Biochemist: The target is an ArsR/SmtB family metalloregulator transcription factor from Actinomycetota.

Target sequence: MANVGPYAIGGVTEQTQRIFAALSDPTRRAIFNHLTESGSATPTELADLYPISRQAVSKHLSLLGDAGLVTRTAQGRESIYTANPSGLDQVAVWMDQVDTAWTNRLQKLKRTVENT

Starting antibody Fv, numbered sequentially along each chain: VH: EVQLVESGGGLVQPGGSLRLSCAASGFTLNFRRAHWVRQAPGKGLEWVASIISSYNKMYYADSVKGRFTISADTSKNTAYLQMNSLRAEDTAVYYCARDGYDEGIDAMAYWGQGTLVTVSS VL: DIQMTQSPSSLSASVGDRVTITCRASQSIDEFLAWYQQKPGKAPKLLIYSASILPSGVPSRFSGSRSGTDFTLTISSLQPEDFATYYCQQDDNRPFTFGQGTKVEIK

In silico complex, binder last:
Amino acid sequence: MANVGPYAIGGVTEQTQRIFAALSDPTRRAIFNHLTESGSATPTELADLYPISRQAVSKHLSLLGDAGLVTRTAQGRESIYTANPSGLDQVAVWMDQVDTAWTNRLQKLKRTVENT
Amino acid sequence: EVQLVESGGGLVQPGGSLRLSCAASGFTLNFRRAHWVRQAPGKGLEWVASIISSYNKMYYADSVKGRFTISADTSKNTAYLQMNSLRAEDTAVYYCARDGYDEGIDAMAYWGQGTLVTVSS
Amino acid sequence: DIQMTQSPSSLSASVGDRVTITCRASQSIDEFLAWYQQKPGKAPKLLIYSASILPSGVPSRFSGSRSGTDFTLTISSLQPEDFATYYCQQDDNRPFTFGQGTKVEIK
Repeated sequence: MANVGPYAIGGVTEQTQRIFAALSDPTRRAIFNHLTESGSATPTELADLYPISRQAVSKHLSLLGDAGLVTRTAQGRESIYTANPSGLDQVAVWMDQVDTAWTNRLQKLKRTVENT
Repeated sequence: EVQLVESGGGLVQPGGSLRLSCAASGFTLNFRRAHWVRQAPGKGLEWVASIISSYNKMYYADSVKGRFTISADTSKNTAYLQMNSLRAEDTAVYYCARDGYDEGIDAMAYWGQGTLVTVSS
Repeated sequence: DIQMTQSPSSLSASVGDRVTITCRASQSIDEFLAWYQQKPGKAPKLLIYSASILPSGVPSRFSGSRSGTDFTLTISSLQPEDFATYYCQQDDNRPFTFGQGTKVEIK
């Protein structure tokens, strides 16, 4: 849980920035979405699904792992990857902060209009 | 126990068509990942096509793209290779192959004995 | 496309010899390489996958190794049933390409 006042000018934590960077690539985002939908996959299964090399899949999974978005579990010779259920928690916190700020600005505007 | 049997080969004129079949027995699975590999007489092995049934993805070598179509019927546990616009250079023994994902093997662990396709005037 | 250069193209050996076959990839393929054995008139048989792993039922005299883009198949003590043609194949990226083969013959 990110309850520290990590607001910087620009409004994101370092962890939140890593998540945005990891999901900026369309192929890497598609892999992440697939894992959330299907539950799990191996690198070989993902290479079957997408027209990229098995090496490229491994690099994408490593970058998602570095951002805390996937977890790896060994199963025999090959790894199984799953979407980390708490991996987007810091983005969710940031989104809530933005939504609250927007709600407060709308309330201030409403009060100004009503008190004239 | 596990067995792949190809059929449908034969002699055909250039420009003709053939449909190869690969029937699987000894396991209760669709062709999750199946391949066609060919071998011209006295030559080496050449990958032709792959199908990944669970994702409905089909991949082809450039030499056959647009002329060959790989498919599978999971209810019949059979893969197919439809070969159109055949050329003399398509003459080969055609093998079907399947990976050993039941055993965690991501290589072509199971092979049929092949079916000969001869394209000649 | 990834080219697989296999050497030698043929060799002669006696039963009991140690035999080494080399396969070089034109680019990095990590460990995504398989070795196949093919006897005349027969389908290929998988010997090694992931560069060095033996499937169940393959004799332990077969081994595979990797150094960068160079891959080696070794038969530690050649047996009469090992006279065959051997192929490497990369399965990192499509098209999945094979080496040209190495024929191992009786000396």

Structural biologist: The structures and binding effects here are all computed predictions, not experimental measurements.

Biochemist: What comes of heavy-chain Y to D at position 55, with light-chain D to N at position 30 and D to F at position 91?

Structural biologist: The predicted effect is negative. Originally, heavy-chain Y55 rests against target E45, D48 and L49, light-chain D30 touches target Q55, and light-chain D91 forms a salt bridge with target R54. The variant has no reliable pose, but burying acid among acids and removing a charge pair could both be costly.

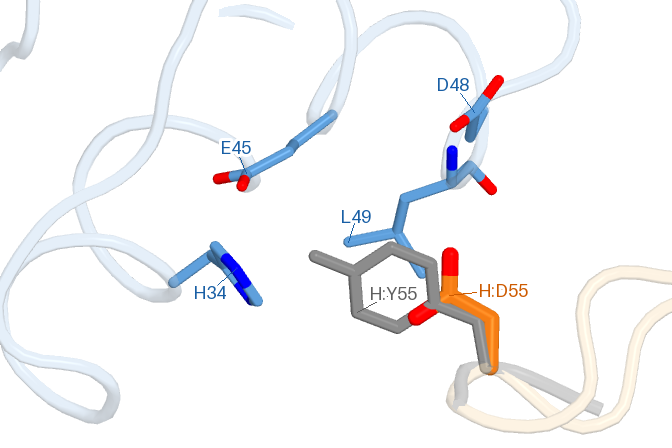
Heavy-chain Y to D at position 55, overlaid on the earlier pose near target E45, D48 and L49, with the old side chain gray, the new orange and the target blue. Dashes in these pictures mark polar contacts in a single prediction; only those that persist from model to model count as bonds in the text.

Biochemist: And heavy-chain Y to D at position 59, with light-chain I to N at position 29 and I to E at position 53?

Structural biologist: That is expected to hurt. Heavy-chain Y59 hydrogen-bonds to target D48's backbone, while the isoleucines only graze target Q55 and R77, respectively. The new geometry is uncertain, though D48 may repel the incoming aspartate.

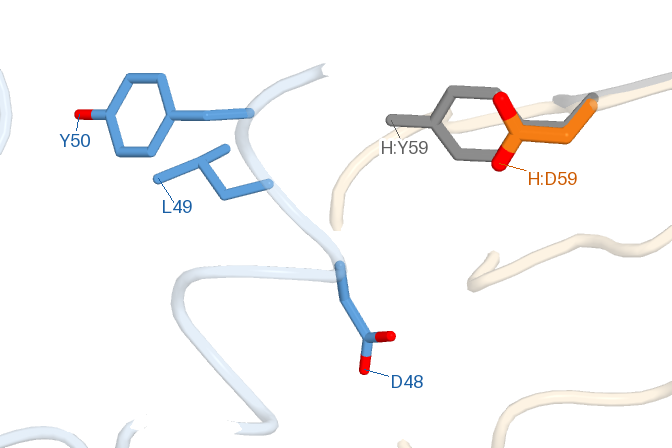
Heavy-chain Y to D at position 59, overlaid on the earlier pose near target D48.

Biochemist: What about light-chain F to Q at position 32, D to W at position 91 and D to L at position 92?

Structural biologist: The modelled interface deteriorates. F32 lies against target R54 and Q55, D91 pairs with R54, and D92 hydrogen-bonds to both. The replacements cannot be placed confidently, perhaps because this network unravels.

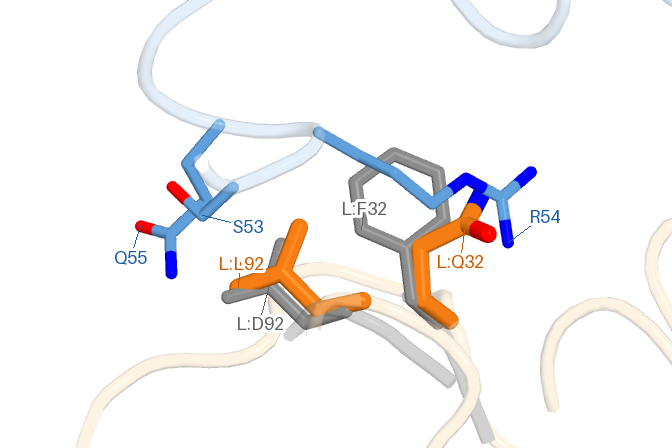
Light-chain D to L at position 92 and F to Q at position 32, overlaid on the earlier pose near target R54 and Q55.

Biochemist: And light-chain D to L at position 92 alone?

Structural biologist: It is predicted to be damaging by itself. No dependable pose emerges, but leucine's side chain cannot hydrogen-bond, which probably matters beside target R54 and Q55.

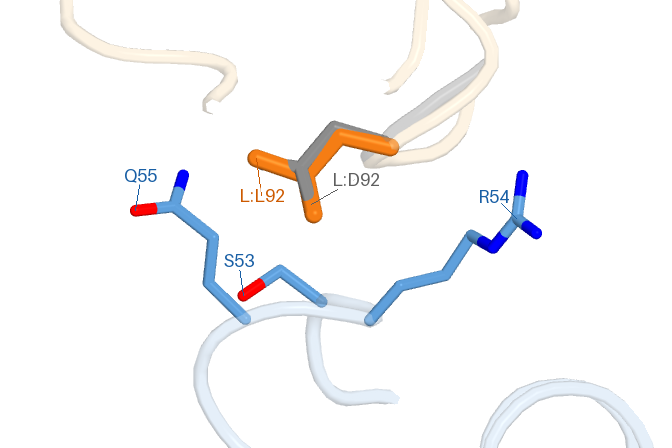
Light-chain D to L at position 92, overlaid on the earlier pose near target R54 and Q55.

Biochemist: How about heavy-chain R to Y at position 32 and I to R at position 52, with light-chain S to L at position 28?

Structural biologist: This step is expected to hurt. Heavy-chain R32 pairs with target E45, heavy-chain I52 touches target D48, and light-chain S28 hydrogen-bonds to target Q55. Losing the salt bridge or the hydroxyl might explain it, though the new contacts are unclear.

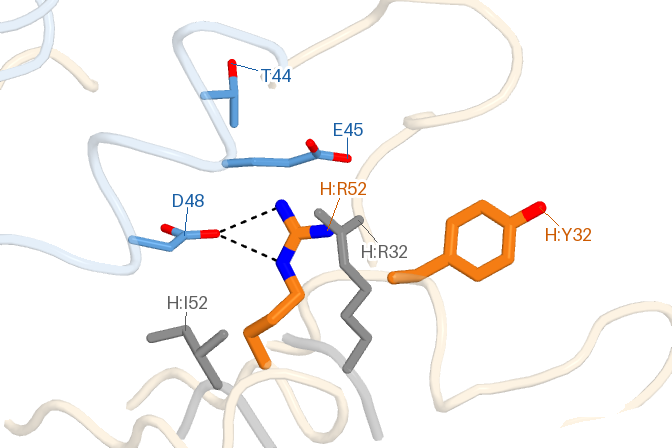
Heavy-chain I to R at position 52 and R to Y at position 32, near target E45 and D48.

Biochemist: Heavy-chain I to Y at position 52 and D to M at position 106?

Structural biologist: The predicted effect is negative, and the pose uncertain. D106 sits near target E78's like charge but also bridges to target R54. Methionine gives up that attraction, and tyrosine may crowd target D48.

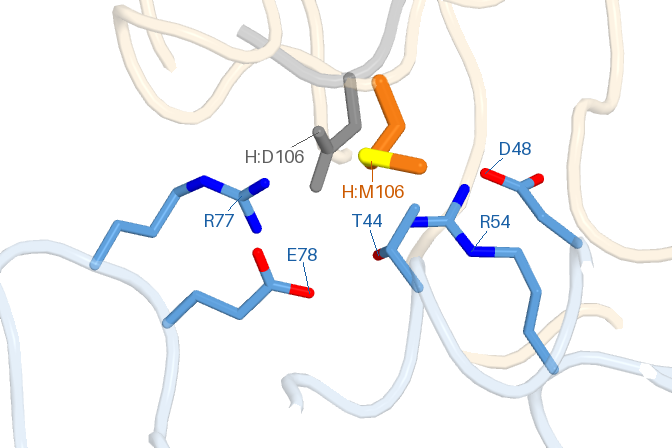
Heavy-chain D to M at position 106, overlaid on the earlier pose near target R54 and E78.

Biochemist: What of heavy-chain R to N at position 33 and K to R at position 57, with light-chain I to L at position 29?

Structural biologist: Together they are predicted to be damaging. The original residues respectively pair with target D48, touch L49 and brush Q55. Losing the D48 salt bridge seems the likeliest cause, but that mutation is not isolated and the pose is unreliable.

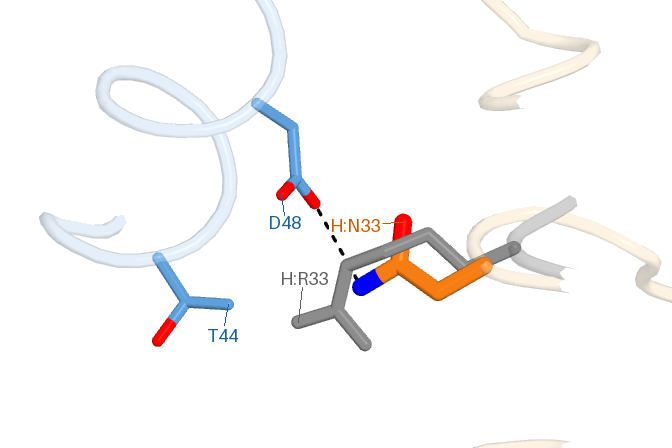
Heavy-chain R to N at position 33, near target T44 and D48.

Biochemist: Light-chain S to I at position 28 and F to R at position 32?

Structural biologist: The modelled interface deteriorates, leaving no trustworthy pose. Isoleucine removes a hydroxyl beside target Q55, and arginine replaces a ring resting on target R54 with a potentially repulsive charge.

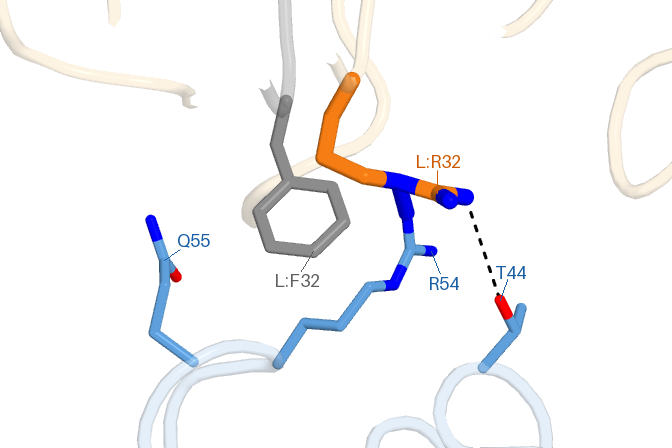
Light-chain F to R at position 32, near target R54 and Q55.

Biochemist: What does heavy-chain D to Y at position 106 do?

Structural biologist: It is expected to hurt. Tyrosine's placement is unresolved, but the result suggests that pairing with target R54 outweighs any repulsion from target E78.

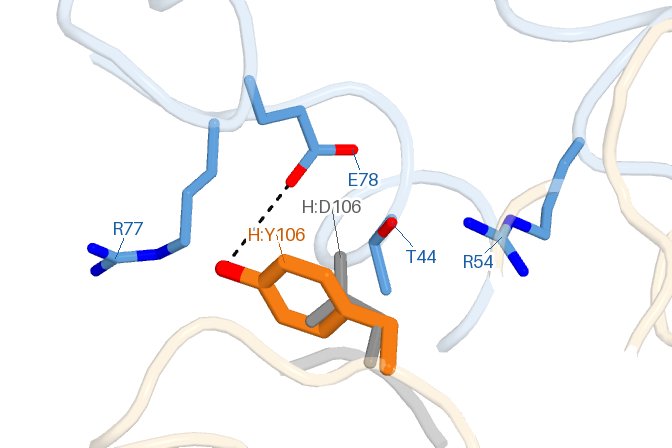
Heavy-chain D to Y at position 106, near target R54 and E78.

Biochemist: And heavy-chain I to S at position 52 with Y to R at position 59?

Structural biologist: The modelled interface improves, making this the best design so far. Like their predecessors, S52 touches target D48 and R59 hydrogen-bonds to its backbone, so the contacts alone don't explain the gain. Added polarity and positive charge may suit this acidic patch, but neither mutation can be credited separately.

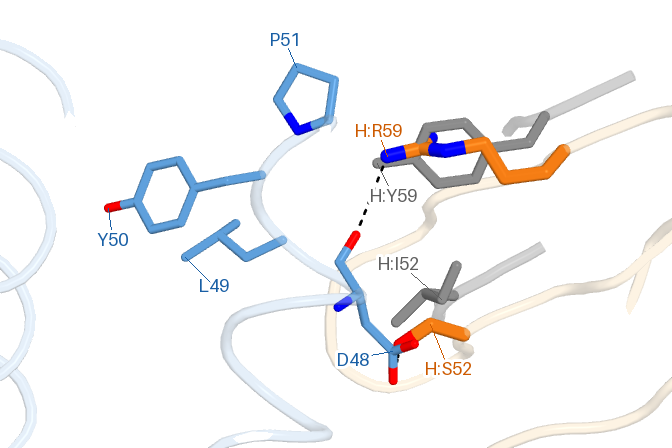
Heavy-chain Y to R at position 59 and I to S at position 52, near target D48.

Biochemist: On that background, heavy-chain S to K at position 54?

Structural biologist: It is predicted to be advantageous and is kept. Serine has no stable target contact, whereas the longer, positive lysine lies along target E45, forms a salt bridge with it and hydrogen-bonds to target S40's backbone. Neighbouring heavy-chain Y55 also gains packing and a hydrogen bond with target H34.

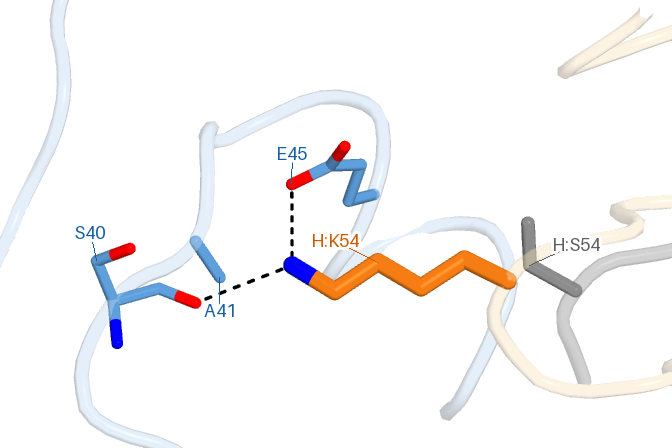
Heavy-chain S to K at position 54, near target S40 and E45.

Biochemist: What about light-chain D to Q at position 92?

Structural biologist: The predicted effect is strongly negative, with no convincing pose. Glutamine can hydrogen-bond, yet it falls short as leucine does, so target R54 and Q55 probably favor aspartate's charge and short reach.

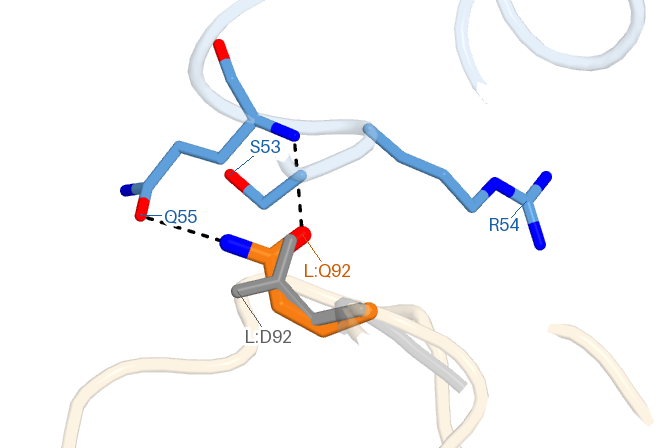
Light-chain D to Q at position 92, near target R54 and Q55.

Biochemist: And that same mutation with light-chain R to E at position 94 and heavy-chain Y to M at position 55?

Structural biologist: The combination is expected to hurt badly. Light-chain R94 pairs with target D48 and hydrogen-bonds to target A47's backbone, so glutamate could bring repulsion. Methionine lacks the ring and hydroxyl that heavy-chain Y55 offers target H34. The pose is doubtful, and light-chain Q92 alone could account for a large loss.

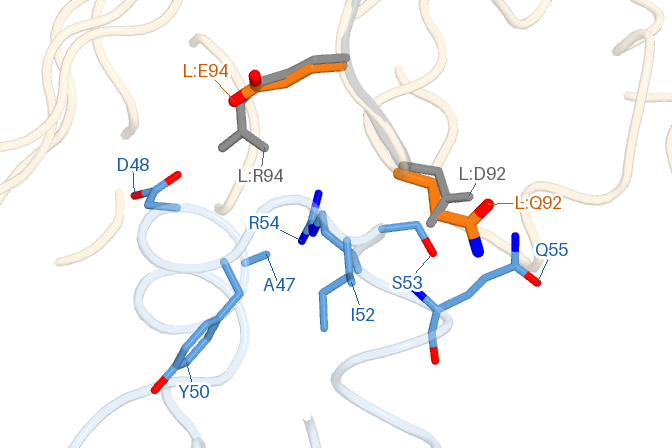
Light-chain D to Q at position 92 and R to E at position 94, overlaid on the earlier pose near target D48, R54 and Q55.

Biochemist: Heavy-chain R to K at position 33, S to H at position 52 and Y to N at position 55?

Structural biologist: The modelled interface deteriorates sharply. R33 contacts target T44 and D48, S52 touches D48, and Y55 covers target H34, E45 and L49. Without a firm pose, I can only infer crowding by histidine or lost packing from the others.

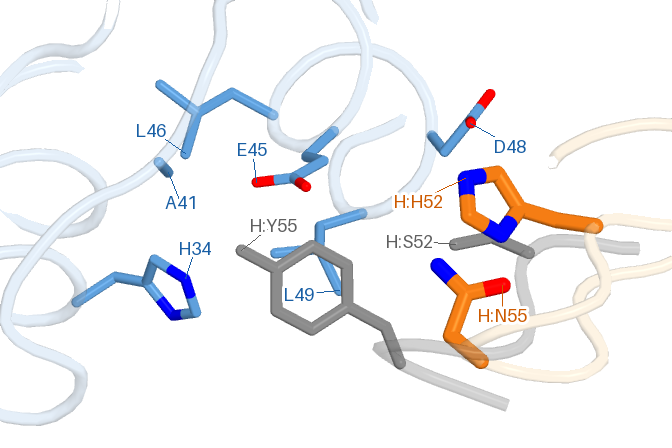
Heavy-chain Y to N at position 55 and S to H at position 52, near target H34, E45, D48 and L49.

Biochemist: How does light-chain N to F at position 93 fare?

Structural biologist: It is predicted to be tolerated, with little net change, and is not kept. Asparagine touches target S53, while phenylalanine also reaches target P51 and I52. Heavy-chain S52 gains a hydrogen bond to target D48, but light-chain R94 loses its salt bridge there, possibly cancelling the benefit.

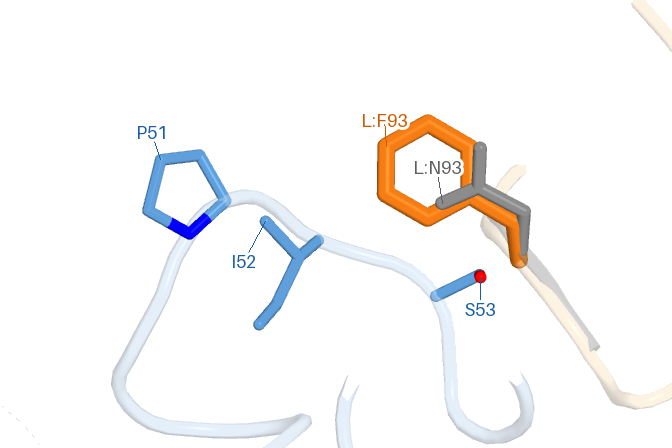
Light-chain N to F at position 93, near target P51, I52 and S53.

Biochemist: And heavy-chain L to S at position 29, with light-chain Y to F at position 49 and N to I at position 93?

Structural biologist: This step is expected to help, and all three carry forward. Light-chain I93 reaches target I52 as well as S53. Light-chain F49, in the framework, leans on target R77 where tyrosine makes a hydrogen bond. Neither residue at heavy-chain position 29 steadily contacts the target. Light-chain R94 loses its bond to target A47's backbone but keeps its salt bridge. Added nonpolar contact may explain the gain, though no mutation is isolated.

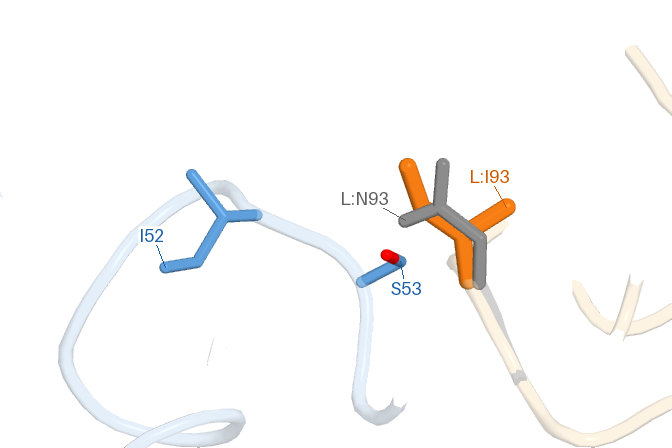
Light-chain N to I at position 93, near target I52 and S53.

Biochemist: What about heavy-chain Y to P at position 55?

Structural biologist: It is predicted to be very damaging. Proline still touches target E45 and L49 but loses H34. Heavy-chain K54 also loses its bonds to target S40 and E45, and light-chain F49 leaves target R77, suggesting that proline distorts the loop and shifts the fit.

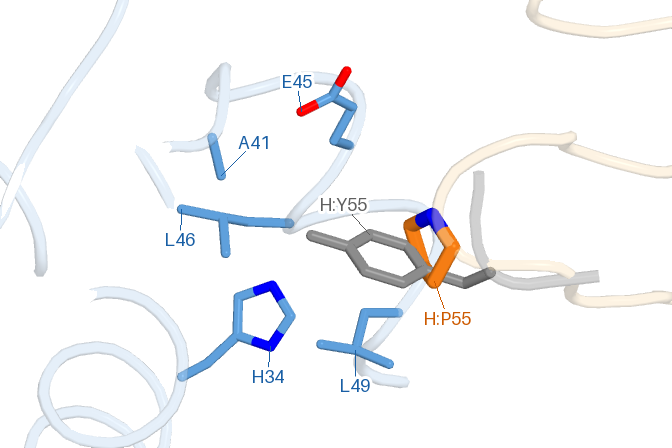
Heavy-chain Y to P at position 55, near target H34, E45 and L49.

Biochemist: Which design is best overall?

Structural biologist: The one carrying heavy-chain S29, S52, K54 and R59 with light-chain F49 and I93. Its interface is confidently modelled and predicted to be far better than the starting one.

Final sequence: VH: EVQLVESGGGLVQPGGSLRLSCAASGFTSNFRRAHWVRQAPGKGLEWVASISSKYNKMRYADSVKGRFTISADTSKNTAYLQMNSLRAEDTAVYYCARDGYDEGIDAMAYWGQGTLVTVSS VL: DIQMTQSPSSLSASVGDRVTITCRASQSIDEFLAWYQQKPGKAPKLLIFSASILPSGVPSRFSGSRSGTDFTLTISSLQPEDFATYYCQQDDIRPFTFGQGTKVEIK

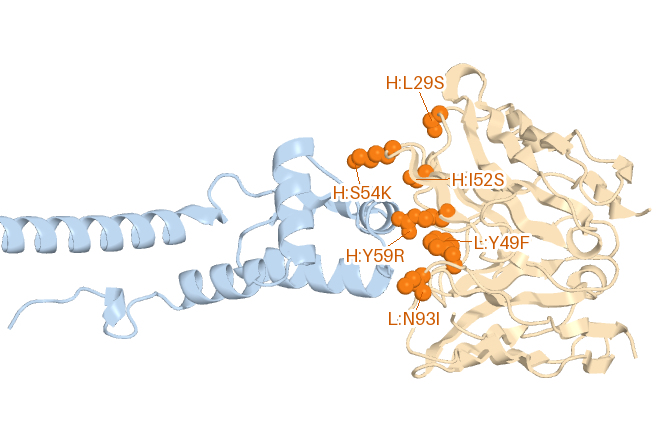
The final complex, with the target pale blue, the binder pale orange and mutated side chains as orange spheres.

Biochemist: So what does this target want from a binder?

Structural biologist: The predictions favor matching its charged patches. Around target E45 and D48, that means positive side chains at heavy-chain positions 33, 54 and 59 and light-chain position 94, with small heavy-chain S52 nearby and aromatic heavy-chain Y55 reaching target H34. Around target R54 and Q55, it means aspartates at light-chain positions 91 and 92 and heavy-chain position 106, supported by light-chain S28's hydroxyl and F32's ring. Nonpolar light-chain I93 and F49 appear to suit target I52 and R77.

Single mutations give the clearest support for heavy-chain K54, Y55 and D106 and light-chain D92; the rest is inferred from contacts and combined mutations. The predictions argue against neutralizing those aspartates, facing the acidic patch with more acid, or putting proline at heavy-chain position 55.